# Side-chain replacements in a minibinder against a CENP-V/GFA domain protein

The target was a CENP-V/GFA domain-containing protein from Hyphomicrobiales.

Target sequence: MENKGQCYCGQVTFTVTGEPVRMAACHCNACRRLSGTGHLVQAFYKKDQVHIKGDTKSFDAPADSGNMRTRHFCPVCGSRLFSENEKLPDIIGIAVGAFDNSDWFKPQIALYSSERPIWDYMDPELKTADHMT

Starting binder sequence: GKYTDSETVDVKFSDGSEAITTIYAYEEDGKSRFRLVIEANGEETSKDYKSAKDLLEFLKKNSDIMLSFKKVFDESKNKAFQELLVEYDAELMD

The two are predicted to dock like this:
Amino acid sequence: MENKGQCYCGQVTFTVTGEPVRMAACHCNACRRLSGTGHLVQAFYKKDQVHIKGDTKSFDAPADSGNMRTRHFCPVCGSRLFSENEKLPDIIGIAVGAFDNSDWFKPQIALYSSERPIWDYMDPELKTADHMT
Amino acid sequence: GKYTDSETVDVKFSDGSEAITTIYAYEEDGKSRFRLVIEANGEETSKDYKSAKDLLEFLKKNSDIMLSFKKVFDESKNKAFQELLVEYDAELMD
């Protein structure tokens, strides 16, 4: 299975092969601010499944656990694209909205569902968990 | 039986090697425990993990195994496996 995507302006493109390792949504405050929406969705792949063309800019920020995360975005259009966690060095997260076709995406869990804004619809059958840090 | 559940998959590693891998779940003294068994090249190795946290640390560094178990873990009704998946996903989104 091969899936492709890009930033808004097209300067950064990517191709992934095979299935994602995991797919998740998160409603925590940080994820809402990072996404500018009611929740953040990501599909996570092994880095060797992903081929990226173009240059990204990045910033580092500690997660609530204290682990550093690196988040990559297009320096031209600002599209948020990839994320890395130092504790999972083989894994890269991809912003689902960047895929040309994302109909295969079915999040396996919604995290911090108690922080979901009332306007933010989510499938009521979706598995949920609240991680209170 | 001692085991509350088990899941077995063929793991294909990035270097092209393959192994039959089984993760057993069991309880000991009221606590969830796991046994990992890897069978490759006619040899079998095993290791017990005394907690979901210990197994999670292994899986975080062995994404080939995690990817191969994806489907059987997602379909499992076993509480211990499902709780392990919640913690793994929390690490991913953290």

All structures and effects on binding described here were computed with a model, not measured.

Round 1. L92→D put a charge in the binder's third helix, where leucine lay against target R22 and F44 and its backbone hydrogen-bonded to target R69. Predicted affinity fell sharply, and the starting sequence remained the working design. The variant could not be placed reliably on the target, probably because a carboxylate is costly to bury against a largely nonpolar patch.

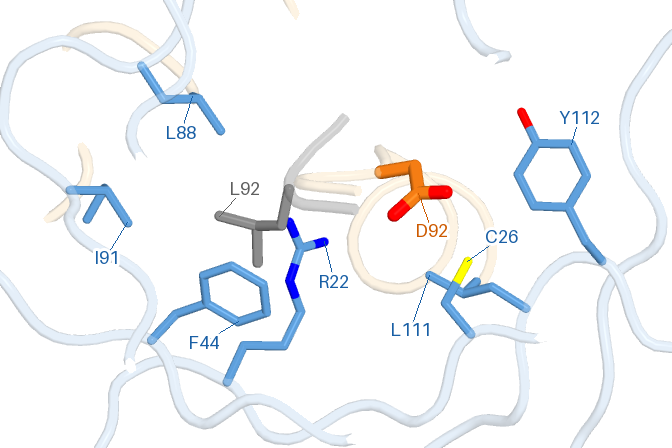
L92→D, with the old side chain in gray, the new one in orange and target residues, including R22, F44, L88 and I91, in blue. Throughout, dashed lines are the polar contacts of just the one model drawn; only those that persist from model to model count as bonds in the text.

Round 2. Binder D64, in the second helix, formed a salt bridge with target K46. With D64→A, the design ranked worse and was set aside. Its binding geometry was uncertain, but alanine may simply have been too short to keep a useful contact with the lysine.

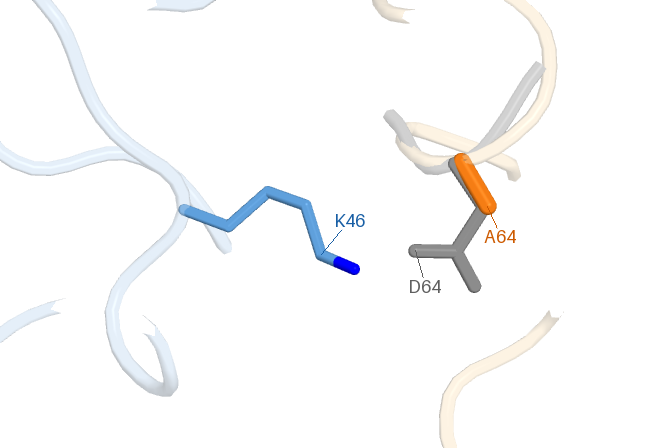
D64→A beside target K46, with the variant laid onto the earlier design's pose.

Round 3. A80→Y added an aromatic ring at a third-helix position with no consistent target contact. Predicted affinity decreased, so alanine stayed. No dependable bound arrangement emerged, and the contacts did not explain the loss.

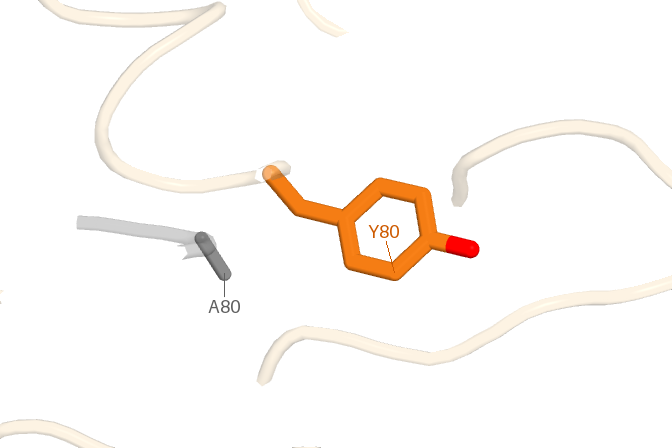
A80→Y, with no target residue near enough to be drawn.

Round 4. K70→T shortened a second-helix side chain that rested against target V21. The modelled interface improved, and the replacement entered the working design. Threonine lay against target R22, while binder L67 gained contact with target I91 and binder Y88 lost contact with target L88. A small, neutral residue plausibly fitted beside the arginine better than a long, positive one.

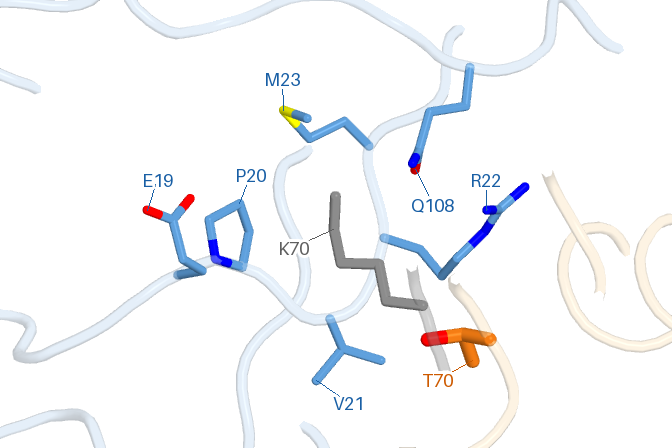
K70→T among target residues including V21, R22 and Q108.

Round 5. T70→D placed an acid where the binder's threonine touched target R22. Predicted affinity was lower, and threonine was kept. The aspartate did form a salt bridge with that arginine, and binder M93 picked up target A25. The charge pair may not have repaid the cost of stripping water from the carboxylate.

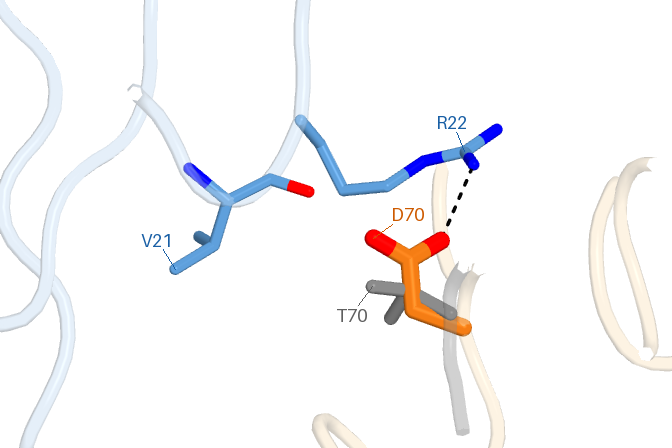
T70→D near target V21 and R22.

Round 6. T70→F exchanged the same threonine, next to target R22, for a large hydrophobic residue. This was predicted to diminish binding and was dropped. Phenylalanine still met the arginine but gained no new partner. Taken together, the variants suggested that this position suited a compact, uncharged side chain.

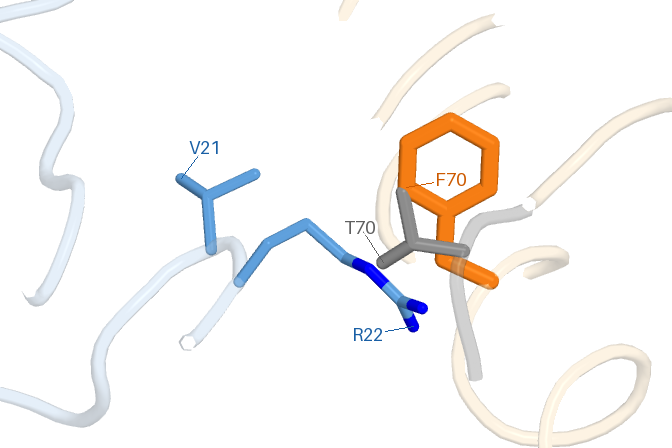
T70→F alongside target V21 and R22.

Round 7. In the binder's third helix, L85→A trimmed a leucine that leaned on target R22. The variant ranked worse, leaving the working design as it was. Alanine only grazed target R22 and I109. Although the second helix gained contacts, binder Q82, Y88 and D89 lost theirs with target K127, R22 and I109, respectively. The leucine's bulk probably helped seat the third helix.

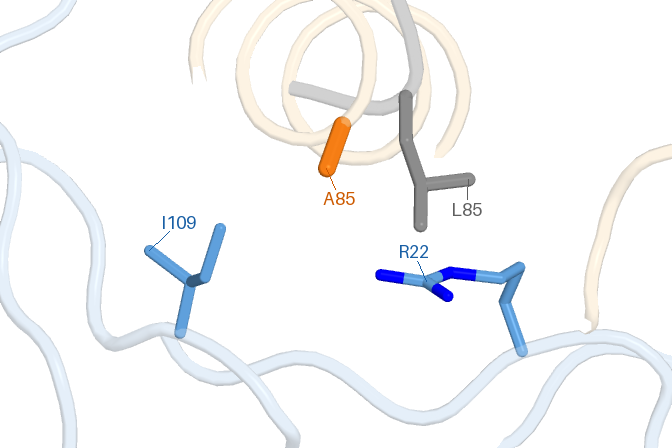
L85→A with target R22 and I109.

Round 8. Q82→K introduced a positive charge where a third-helix glutamine hydrogen-bonded to target K127. Predicted affinity was about the same, and glutamine was retained. The two lysines now sat close together, binder D74 lost its salt bridge to target R22, and binder Y88 shifted from target R22 to L88. Flexible side chains and surrounding water may have softened the repulsion.

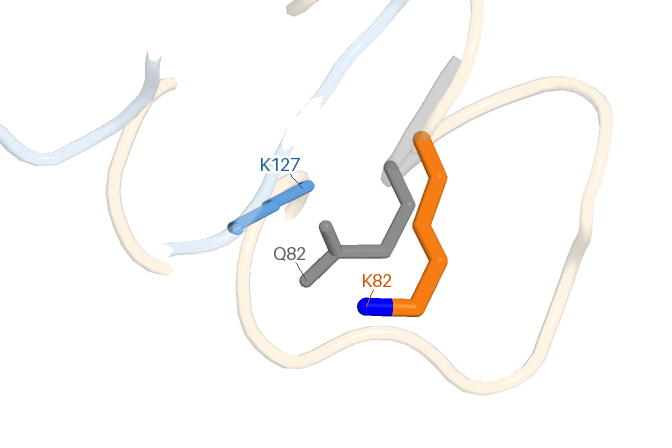
Q82→K next to target K127.

Round 9. K60→E reversed the charge of a first-helix residue that contacted target L88. The ranking hardly moved, so the replacement was not adopted. Glutamate touched target K87 and L88 and formed a salt bridge with the former, while binder M93 reached target A25. The new ion pair may have offered little over leaving both charges in water.

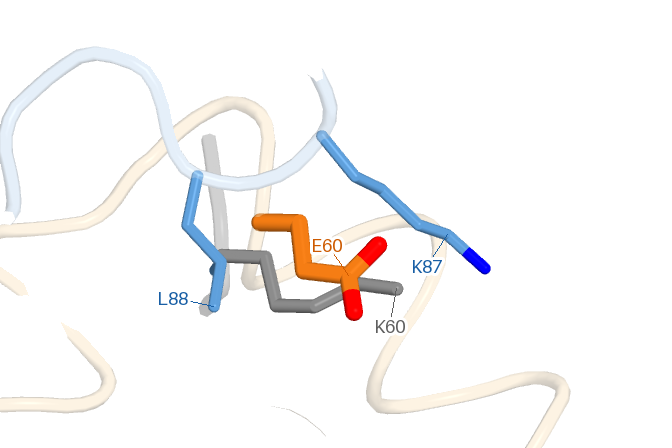
K60→E near target K87 and L88.

Round 10. Binder D89, in the third helix, made a salt bridge with target R22 and lay against target I109. With D89→A, the modelled interface deteriorated, and aspartate stayed. Alanine made only glancing contact with target I109 and L111, so the missing charge pair was a likely cause.

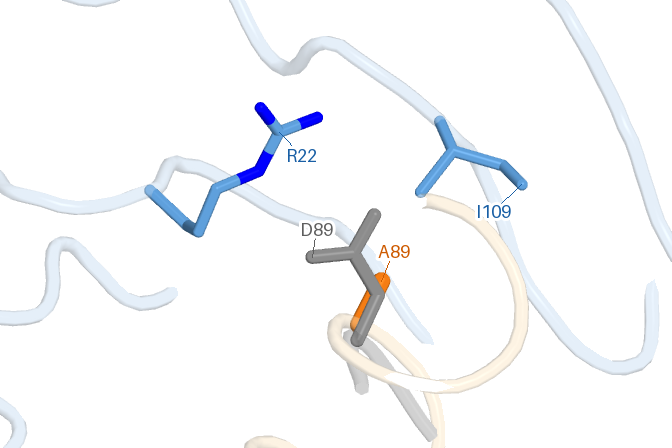
D89→A beside target R22 and I109.

Round 11. L67→I moved the branch point of a second-helix side chain that touched target V21, K46 and I91. Predicted affinity increased, and isoleucine joined T70 in the working design. It kept the same partners, while binder M93 gained contact with target A25. A closer match in shape was a plausible reason, though the contacts alone did not settle it.

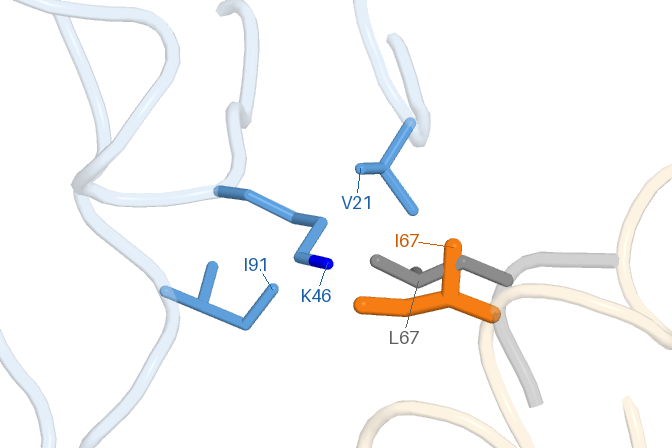
L67→I among target V21, K46 and I91.

Round 12. E87→K flipped a charge in the third helix, where glutamate only brushed target M132. The variant ranked about level with the working design and was not carried forward. Lysine made similarly faint contact with target T133, suggesting that the position was too peripheral for its charge to matter much.

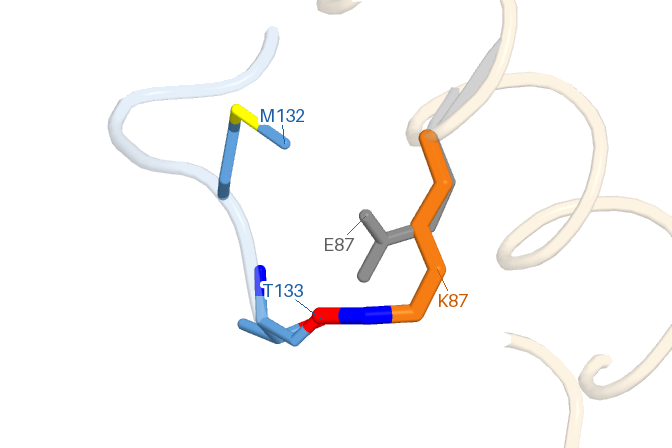
E87→K near target M132 and T133.

Round 13. D64→M put a long, neutral side chain in place of the second-helix aspartate that paired with target K46. Predicted affinity held roughly steady, and aspartate was kept. Methionine lay against the lysine, and binder D94 gained a hydrogen bond to the backbone of the target's own D64. Given the earlier alanine result, nonpolar contact seemed able to stand in for the salt bridge if the side chain reached far enough.

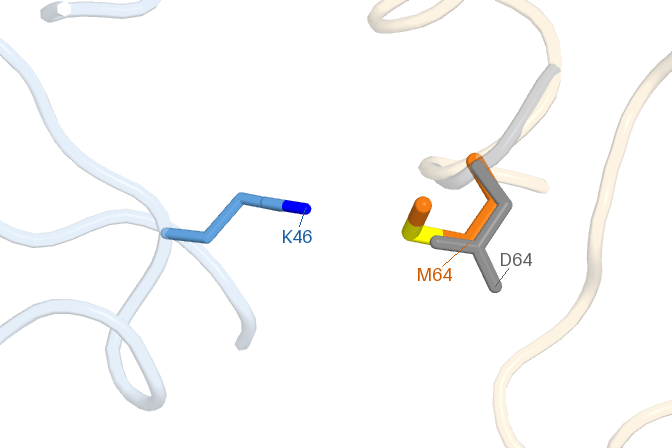
D64→M next to target K46.

Round 14. D89→L swapped in a nonpolar residue of similar shape for the third-helix acid that paired with target R22 and touched target I109. The design ranked far worse and was discarded. No trustworthy complex was predicted. Leucine, like alanine, removed the charge, and its greater bulk may also have crowded the site.

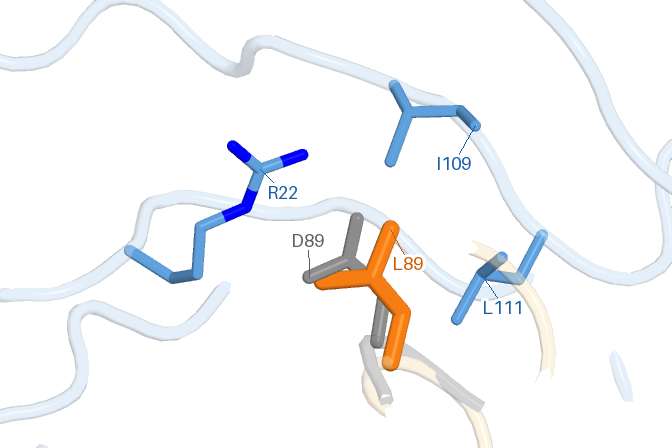
D89→L with target R22, I109 and L111.

Round 15. V86→Y enlarged a third-helix residue that sat against target I109 and M132. There was little change in predicted affinity, so valine remained. Tyrosine reached target L111, A129 and T133 and hydrogen-bonded to the backbone of target H131. With contacts also gained and lost elsewhere, the ring appeared to trade one set of interactions for another of similar worth.

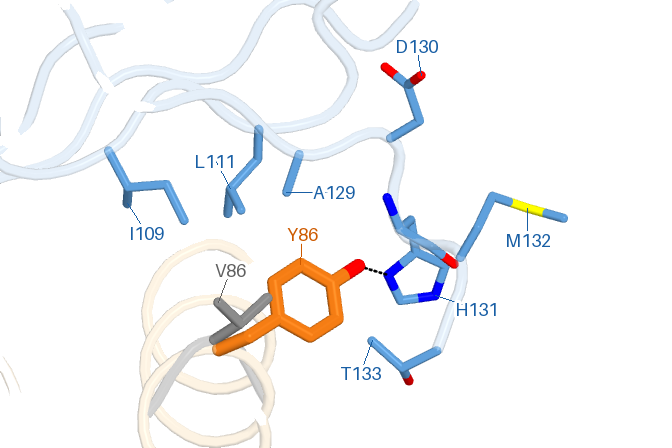
V86→Y among target residues including I109, L111, A129, H131 and T133.

Round 16. K60→A cut back the first-helix lysine, which by then touched target K87 and L88. The replacement was predicted to boost binding and became part of the working design. Alanine contacted only target K87, and binder E91 lost a hydrogen bond to target N67. Relief of repulsion between the lysines may have helped, but glutamate had brought no gain earlier, so small size probably mattered too.

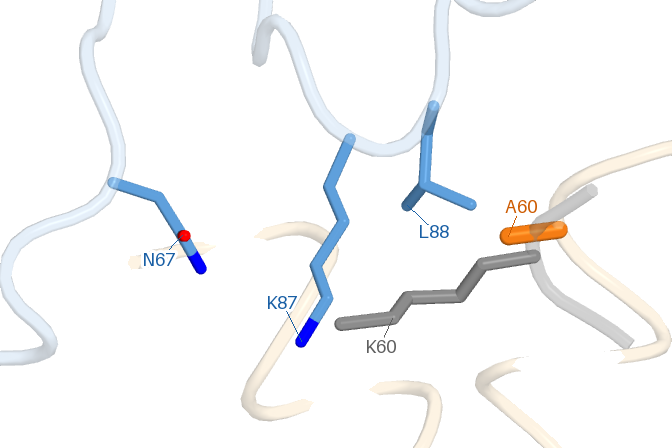
K60→A near target N67, K87 and L88.

Round 17. L92→V shortened the third-helix leucine nestled among target R22, F44, L88 and I91. Predicted affinity decreased, and leucine was retained. Valine kept the backbone hydrogen bond to target R69 and still met target F44 and L88, but no longer reached R22 or I91. Binder A90 also lost target M132. The pocket apparently needed a side chain that was both nonpolar and long enough to fill it.

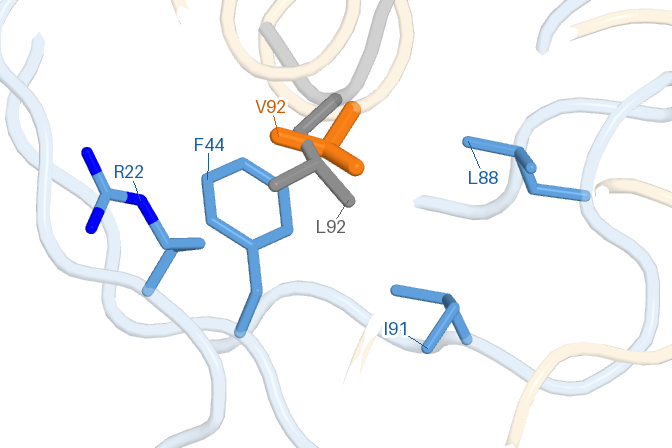
L92→V with target R22, F44, L88 and I91.

The best design of the series carried K60→A + L67→I + K70→T. It ranked far better than the start, and its interface was predicted with confidence.

Final binder sequence: GKYTDSETVDVKFSDGSEAITTIYAYEEDGKSRFRLVIEANGEETSKDYKSAKDLLEFLAKNSDIMISFTKVFDESKNKAFQELLVEYDAELMD

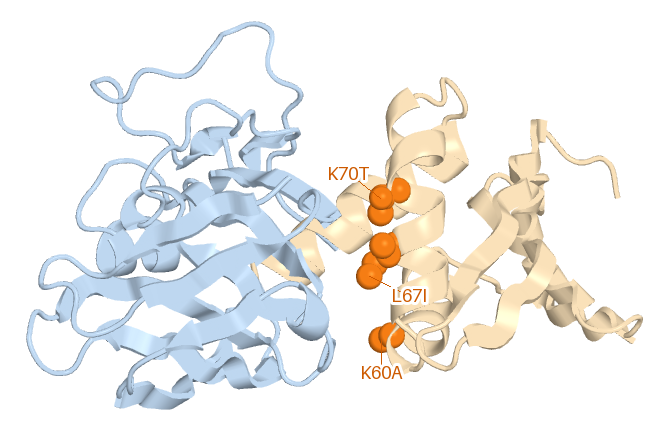
The whole final complex, with the target in pale blue, the binder in pale orange and the side chains that differ from the start as orange spheres.

Against this target, the predictions favored a binder that surrounded target R22 with a mix of charge and nonpolar surface. Binder D74 and D89 supplied salt bridges, while T70, L85, Y88 and L92 lay against the arginine. Among the residues tried, the preferences were an acid at 89 and a full-length leucine at 85 and 92. Binder M93, never varied, sat in a neighboring pocket that included target L40, F44 and L111.

In the binder's first two helices, the predictions favored a small residue at 60, isoleucine at 67 against target V21 and K46, and a compact, neutral residue at 70. Position 64 accepted either an acid or a long nonpolar chain that reached target K46. Binder positions 82, 86 and 87 tolerated the replacements tried without benefiting from them.

The changes most disfavored were an acid at binder position 92 and a leucine at 89. The predictions also argued against alanine at 64, 85 or 89, valine at 92, tyrosine at 80, and bulk or charge at 70. An added salt bridge was not enough in itself to raise predicted affinity.